# A minibinder on the strands and acidic loops of a DUF1353 protein

The surface this binder covers runs from an exposed strand edge, across a patch of mixed polar and hydrophobic side chains, to loops rich in aspartate. It belongs to a DUF1353 domain-containing protein from Pseudomonadota. The 92-residue minibinder lays its first strand along that edge, its first helix over the patch and its second helix against the loops. Nothing here comes from measurement; every structure and every effect is predicted.

Target sequence: MPFLTELKLRPSDGDKWRLLDHLVYETNDGDLVVVPPSFPTDLASIPRPLRLLYPVHGAHTRAAVIHDYLYHTKEIDDDPITRKEADQIFYEAMRWLGVRWSKAKTIYFAVRIGGWASW

Starting binder: QEEEEELDYLLVVTDNGLYIVSIDEVSEEYREAYEEIKHMIIERALARIRKVFKNYPSRKIRKRNREEIRKRNRKLWKQADRELREEIKKLQ

Modelled complex:
């Protein structure tokens, strides 16, 4: 299992959440994504027009936090990443969490199309 | 006294599901102790993993050696999990 920690969130202002603890994810390429405590997230990695298909809270929640963090930092371990790489990591993370192939691909293509606005 | 309900809750996401956990002051003391221990253990595990990464100084090299790195990291996380459980027993 590539998620090495549970995700614990406390509510924050404006429909946002903050991590109480680290969220640690091991990528398929062997990198380690570490989201630190207190990182703010709205769990909304999916563009708003597509949230009808994918509610903010669901099986993909931990993947969404990882994706938000990668969009925030644009790097892994001080090495820059592309938006495509961040989106690919989002896709693989959703698959590990049991999101069905077709659903994960749909979300992936949605962020490929609309994610530039958040990058 | 004004009842400001449910501003003190957590969302916990595990492999077994999503949970809403209510917090009060008694729970807060235990939670703070638990979180301090967990942060310490996680930071210790991350420090050990960073030592492993020194043998693989770039993302390109880490990608080439990902199976070896993954194997070592998982061993270190199993160690961290054991350490956390041992420390948490002391709170009880």
């Amino acid at each position: 299992m590539p998620f090495l920690t549970e995700l614990k969130l406390r509510p924050s202002d404006g429909d946002k959440w903050r991590l109480l603890d680290h969220l640690v994810y091991e990528t398929n390429d062997g990198d380690l994504v570490v989201v630190p405590p207190s990182f703010p997230t709205d769990l909304a990695s999916i563009p708003r027009p597509l949230r009808l298909l994918y509610p903010v809270h669901g099986a993909h929640t931990r993947a969404a936090v990882i994706h938000d963090y990668l969009y925030h930092t644009k790097e892994i371990d001080d090495d820059p990443i592309t938006r495509k790489e961040a989106d690919q990591i989002f896709y693989e993370a959703m698959r590990w969490l049991g999101v069905r192939w077709s659903k994960a691909k749909t979300i992936y293509f949605a962020v490929r199309i609309g994610g530039w606005a958040s990058w | 006294q004004e009842e400001e309900e449910e501003l003190d809750y957590l969302l916990v996401v595990t492999d077994n599901g999503l949970y809403i956990v209510s917090i009060d002051e008694v729970s807060e003391e235990y939670r703070e102790a638990y979180e301090e221990i967990k942060h310490m253990i996680i930071e210790r595990a991350l420090a050990r993993i960073r030592k492993v990464f020194k043998n693989y100084p770039s993302r390109k090299i880490r990608k080439r050696n990902r199976e070896e790195i993954r194997k070592r990291n998982r061993k270190l996380w199993k160690q961290a999990d054991r350490e956390l459980r041992e420390e948490i027993k002391k709170l009880q």

Each variant is built on and compared with the parent, the best design so far. Mutations always refer to the binder.

## The helices and the neighbouring strand

For predicted binding, is p.Glu43Asn with p.Arg59Asn an upgrade or a downgrade? A large downgrade. In the parent, Glu43 on the first helix hydrogen-bonds to target His22, and Arg59 on the second forms salt bridges with target Asp31 and Glu85. Asparagine is shorter and uncharged, so it probably cannot replace those bridges. The variant finds no reliable pose, and the parent stays.

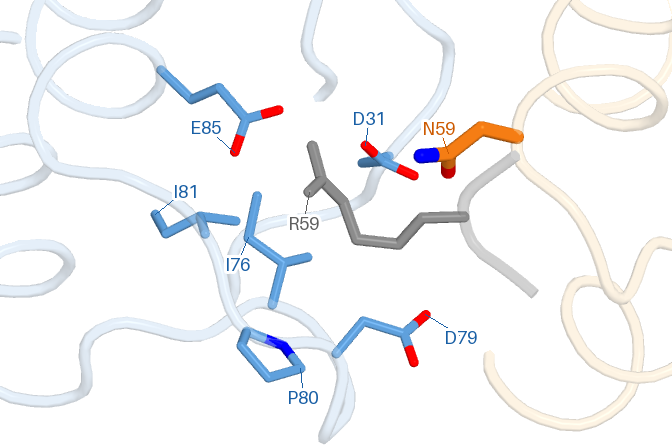
Close-up of p.Arg59Asn near target Asp31, Asp79 and Glu85, with the old side chain gray, the new one orange and target residues blue. Only one of the repeated predictions is pictured each time, with dashes for its possible hydrogen bonds; the text follows the consensus of the predictions, so the two can differ.

Is p.Asp15Leu with p.His39Asn predicted to bind more strongly? No, far more weakly. Asp15, just past the binder's first strand, pairs with target Arg62. His39 hydrogen-bonds to target Asp21 and the Leu20 backbone while resting against His22 and Pro37. Losing either the charge or the ring could explain why no dependable pose remains.

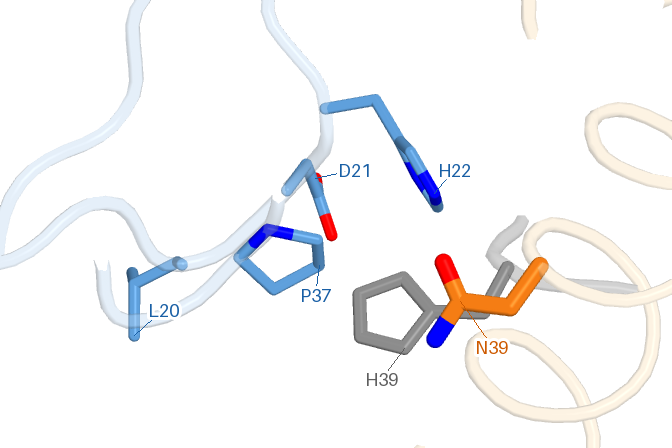
Close-up of p.His39Asn beside target Leu20, Asp21, His22 and Pro37.

What is the expected consequence of p.Tyr9Asn with p.Arg74Tyr? Greatly reduced binding. Tyr9, on the first strand, lies against target Pro11 and Trp17, whereas asparagine only grazes the proline. On the second helix, tyrosine gives up Arg74's salt bridge to target Glu26 and finds no lasting contact.

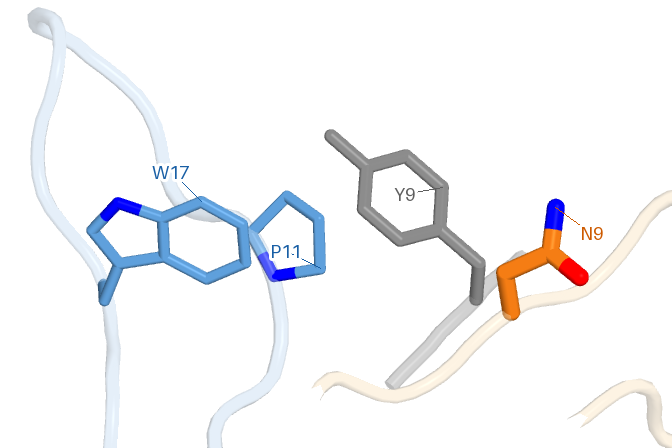
Close-up of p.Tyr9Asn beside target Pro11 and Trp17.

True or false: p.Tyr9Asp with p.Glu35Ala is predicted to favor binding? False; it disfavors binding. Aspartate merely brushes target Arg10 and Pro11, leaving Trp17 without its aromatic partner. Alanine, on the first helix, removes a salt bridge to target Lys8, along with a possible repulsion from target Asp21. The binder's His39 also loses its hydrogen bonds.

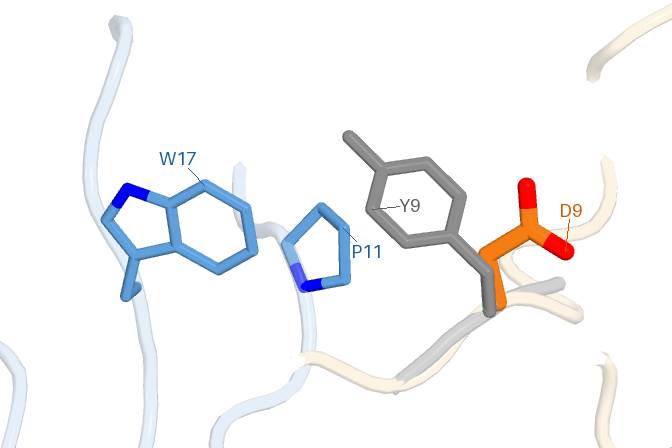
Close-up of p.Tyr9Asp beside target Pro11 and Trp17.

Does the model make p.His39Arg with p.Arg74Glu an upgrade or a downgrade? A downgrade. Arginine keeps the contacts with target Leu20 and Pro37 but loses Asp21 and His22, suggesting that the compact ring fits better. Glu74 has the same charge as target Glu26, and that salt bridge disappears.

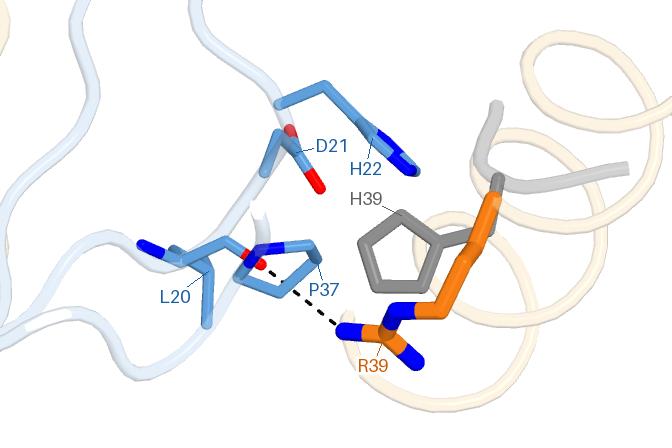
Close-up of p.His39Arg beside target Leu20, Asp21, His22 and Pro37.

## The strand edge and the second helix

Should we expect p.Val13Leu with p.Arg70Met to bind more strongly? No, much more weakly, with no trustworthy pose. Val13 pairs backbones with target Leu7 and also touches target Thr61 and Arg62. Arg70, on the second helix, hydrogen-bonds to the backbone of target Thr27 and Asn28. Methionine's side chain cannot donate those bonds, a plausible cause, though the leucine may contribute.

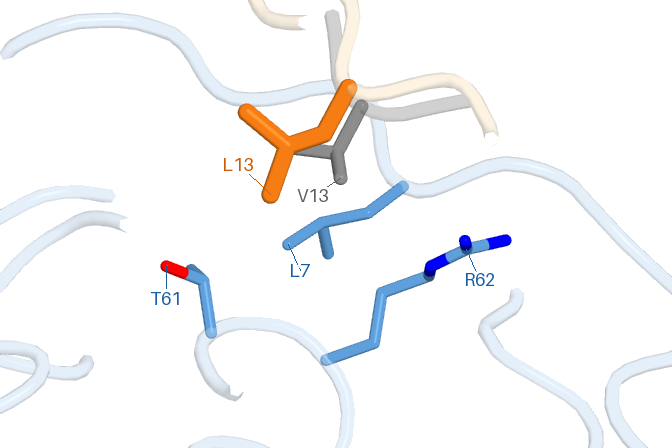
Close-up of p.Val13Leu beside target Leu7, Thr61 and Arg62.

What do p.Val13Phe and p.Leu18Thr together do to predicted binding? They enhance it. Phenylalanine keeps valine's contacts and extends to target Leu9 and His57. Threonine, on the second strand, gives up leucine's contact with that histidine and just skims target Gly58. The ring may fill space that the smaller threonine frees, although neither mutation is tested alone. Both enter the new parent.

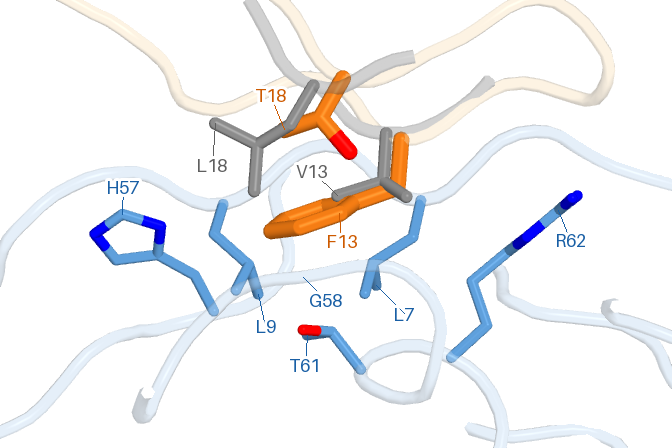
Close-up of p.Val13Phe and p.Leu18Thr among target Leu7, Leu9, His57, Gly58, Thr61 and Arg62.

True or false: in the model, p.Leu11Ile with p.Arg59Asp favors binding? False; it heavily disfavors it, leaving no reliable pose. Leu11 pairs backbones with target Leu9 and sits against target Trp17 and His57, where isoleucine's branching might fit differently. The likelier problem is Asp59, which puts negative charge where arginine bridged target Asp31 and Glu85.

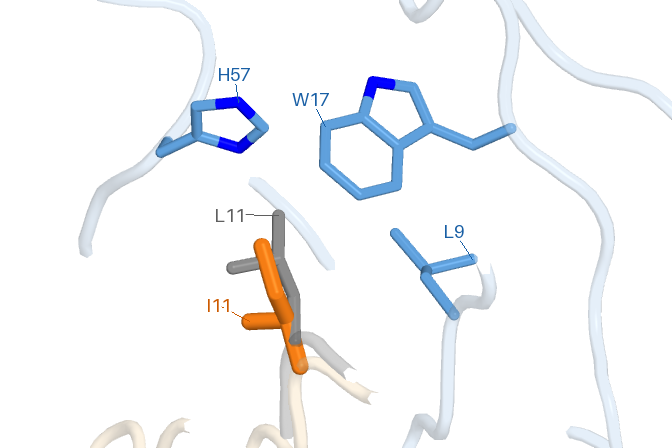
Close-up of p.Leu11Ile beside target Leu9, Trp17 and His57.

Is p.Glu43Gly with p.Arg66Val a predicted upgrade or downgrade? A downgrade. Glycine abandons target His22 and may loosen the first helix. Valine, on the second, touches target Asp29 and Gly30 but loses arginine's hydrogen bond to the Asn28 backbone. Neither newcomer generally suits a helix as well as the residue it replaces.

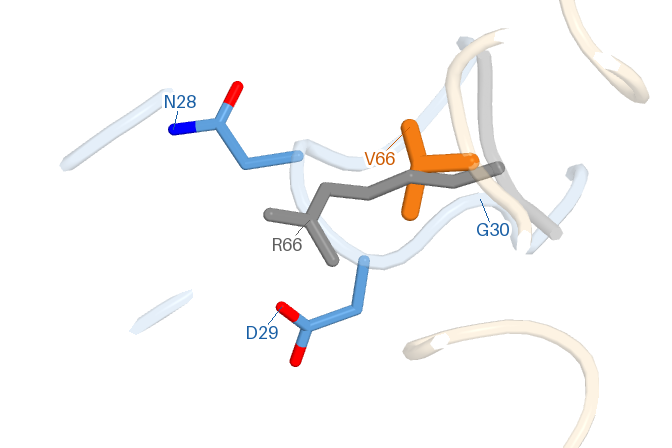
Close-up of p.Arg66Val beside target Asn28, Asp29 and Gly30.

## The aspartate cluster

Is p.Thr14Gln with p.Arg62Tyr predicted to bind more strongly? No, far more weakly, and its placement is uncertain. Thr14, on the first strand, rests against target Glu6, and its backbone bonds to target Arg62. The binder's own Arg62, on the second helix, bridges target Asp31 and Asp79. Tyrosine offers those acids no countercharge, which may explain the loss.

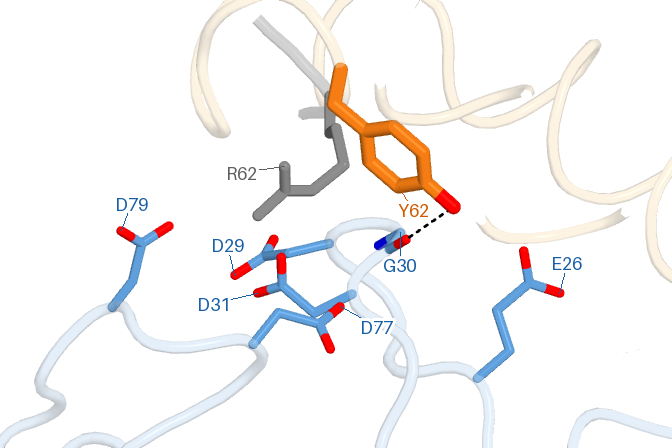
Close-up of p.Arg62Tyr near target Asp31, Asp77 and Asp79.

What is the computed consequence of p.Leu46Gln with p.Arg62Ile? Sharply reduced binding, again without a dependable pose. Leu46, on the first helix, covers target Val34, and isoleucine cannot keep the binder's salt bridges at position 62. This looks like a double mismatch, with a polar group facing a hydrophobic spot and a hydrocarbon facing acids.

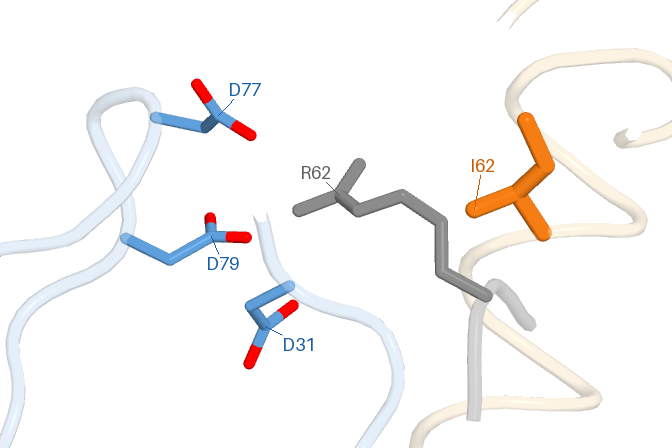
Close-up of p.Arg62Ile near target Asp31, Asp77 and Asp79.

## The amino terminus and the first strand

True or false: p.Glu2Gln with p.Leu7Met is expected to favor binding? False; binding is essentially unaffected. Both positions lie in the binder's opening loop and hold no steady contact in the parent. Glutamine adds none, and methionine only grazes target Pro11. The parent is kept.

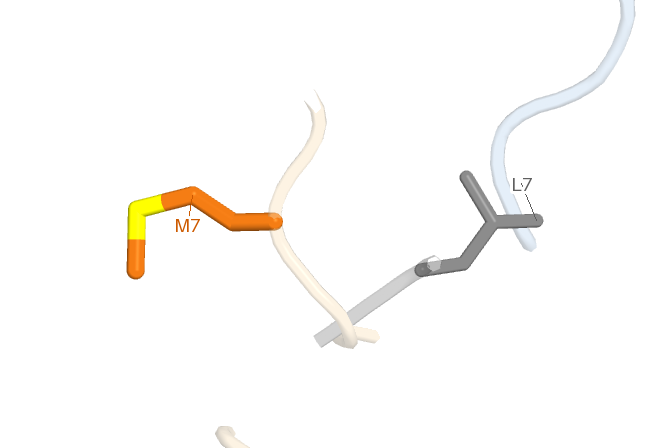
Close-up of p.Leu7Met, with the old binder laid onto the new pose and no target residue near enough to draw.

For modelled binding, is p.Tyr9Asp with p.Lys63Arg an upgrade or a downgrade? A downgrade. Arginine preserves lysine's salt bridge from the second helix to target Asp29, while aspartate loses Trp17 and scarcely reaches Leu9 and Pro11 of the target. Every variant lacking Tyr9 has fared worse, so its ring is probably what is missed.

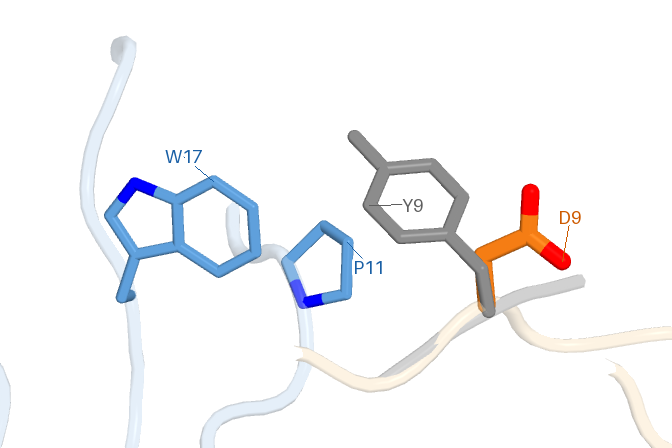
Close-up of p.Tyr9Asp next to target Pro11 and Trp17.

## Where the helices meet the target

Is p.Phe53Tyr with p.Asn73His predicted to bind more strongly? Yes, much more strongly. Phe53, on the first helix, leans on target Leu32, whereas tyrosine only brushes that residue and target Gly30 and Asp77. On the second helix, histidine keeps asparagine's hydrogen bond to target Glu26 and adds contact with Leu32.

The surrounding contacts shift too. Binder Arg59 reaches target Ile76 and Asp77, and binder Trp77 bonds to the target Leu4 backbone. Binder Arg62 trades its former partners for target Asp77, while Arg66 loses its bond to target Asn28. The gain may reflect this resettling, and neither mutation can claim it alone. Both pass into the new parent.

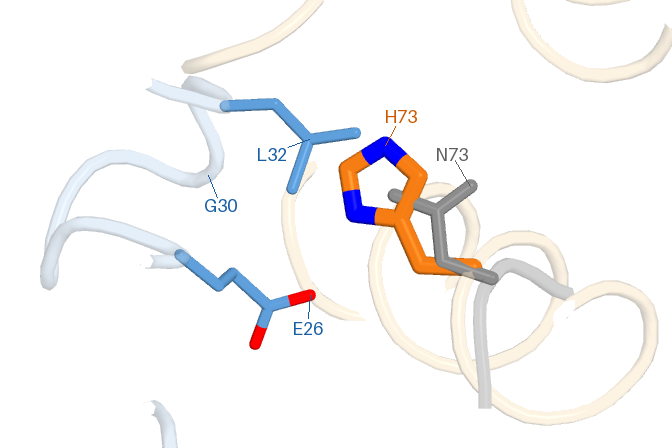
Close-up of p.Asn73His beside target Glu26, Gly30 and Leu32.

What is the predicted effect of p.Ile42Tyr with p.Arg66Lys? Largely unaltered binding. Tyrosine, on the first helix, meets target His22 as isoleucine does, and lysine meets target Asp29 as arginine does. Backbone-involving hydrogen bonds from binder Thr14 and Trp77 drop out at little apparent cost. The parent stays.

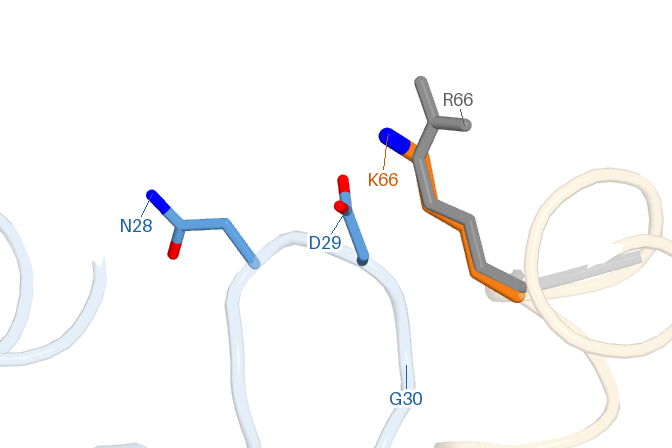
Close-up of p.Arg66Lys beside target Asn28, Asp29 and Gly30.

## The strand and the acidic loops

True or false: the model has p.Thr14Asn with p.Arg66Lys favoring binding? False; it is about the same. Asparagine turns threonine's contact with target Glu6 into a hydrogen bond and keeps the backbone bond to target Arg62. Lysine again stays against target Asp29. An extra hydrogen bond need not help, perhaps because water would satisfy those groups anyway. Neither mutation is retained.

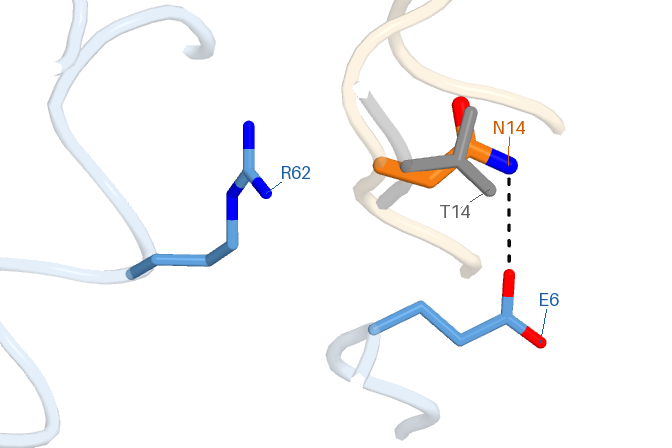
Close-up of p.Thr14Asn beside target Glu6 and Arg62.

Is p.Phe13Thr with p.Arg70Asn an expected upgrade or downgrade? A steep downgrade, with no reliable pose. Threonine is unlikely to span target Leu7, Leu9, Thr61 and Arg62 as the ring does. Asparagine lacks the charge and reach with which Arg70 now holds target Glu26 as well as the Thr27 and Asn28 backbone. Both unfavorable mutations at position 13 come paired with loss of Arg70, so the blame cannot be divided.

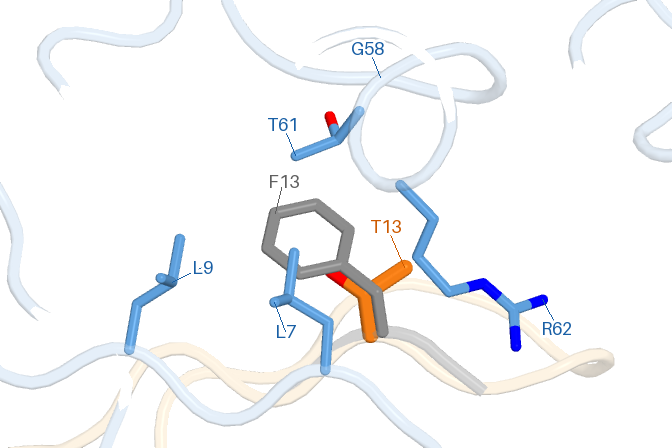
Close-up of p.Phe13Thr among target Leu7, Leu9, Thr61 and Arg62.

Is p.Arg62Val with p.Arg66Tyr predicted to bind more strongly? No, far more weakly, and the model cannot place it securely. In the parent, binder Arg62 bridges target Asp77, and Arg66 lies against target Asp29. Removing two positive charges presumably leaves this acidic surface poorly matched.

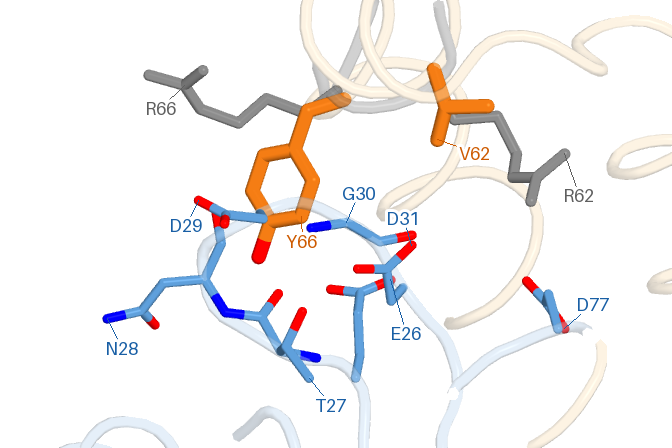
Close-up of p.Arg62Val and p.Arg66Tyr near target Asp29, Asp31 and Asp77, with the variant laid onto the parent's pose.

What is the modelled consequence of p.Arg59Gln with p.Lys63Glu? Greatly reduced binding, with no convincing pose. Glutamine cannot reproduce the salt bridges to target Asp31 and Glu85, and glutamate would likely repel target Asp29, which lysine attracts. The parent is unchanged.

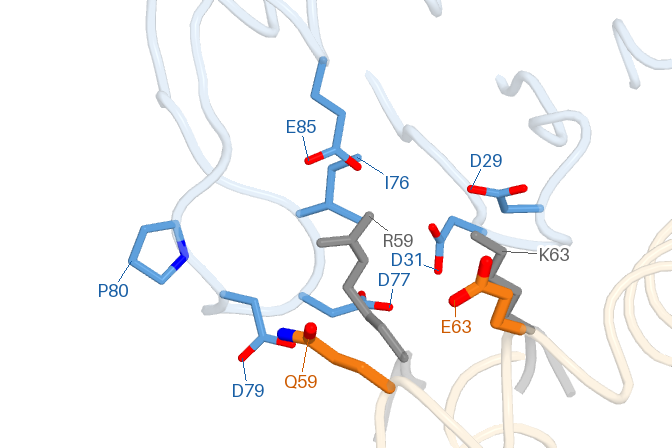
Close-up of p.Arg59Gln and p.Lys63Glu near target Asp29, Asp31 and Glu85, with the variant laid onto the parent's pose.

## What this target wants

The best design carries p.Val13Phe, p.Leu18Thr, p.Phe53Tyr and p.Asn73His. It is predicted to bind far better than the starting binder, with a confidently modelled interface.

Final binder: QEEEEELDYLLVFTDNGTYIVSIDEVSEEYREAYEEIKHMIIERALARIRKVYKNYPSRKIRKRNREEIRKRHRKLWKQADRELREEIKKLQ

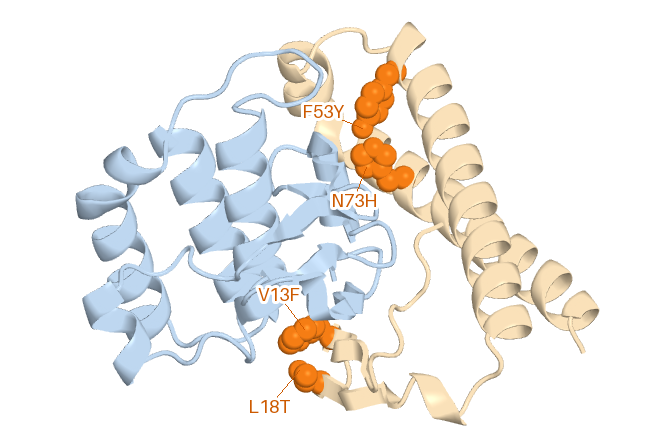
The final complex, with the target pale blue, the binder pale orange and side chains that differ from the start as orange spheres.

Along the strand edge, the predictions favor backbone pairing through binder positions 11 and 13, an aromatic ring at 9 against target Pro11 and Trp17, and Phe13 accompanied by Thr18. Position 14 accepts threonine or asparagine, and Asp15 supplies a countercharge for target Arg62.

On the first helix, they favor His39 and Glu43 around target His22, and hydrophobic Leu46 over target Val34. Position 42 tolerates isoleucine or tyrosine. Tyr53 is favored together with His73 on the second helix.

Across the acidic loops and target Glu26, they favor long, positive side chains: arginine at binder positions 59, 62, 70 and 74, a basic residue at 63, and arginine or lysine at 66. Because the mutations come in pairs, these preferences remain inferences. The most consistent warnings from the predictions are against small polar residues at position 9 and against neutralizing or reversing the second helix's positive charges.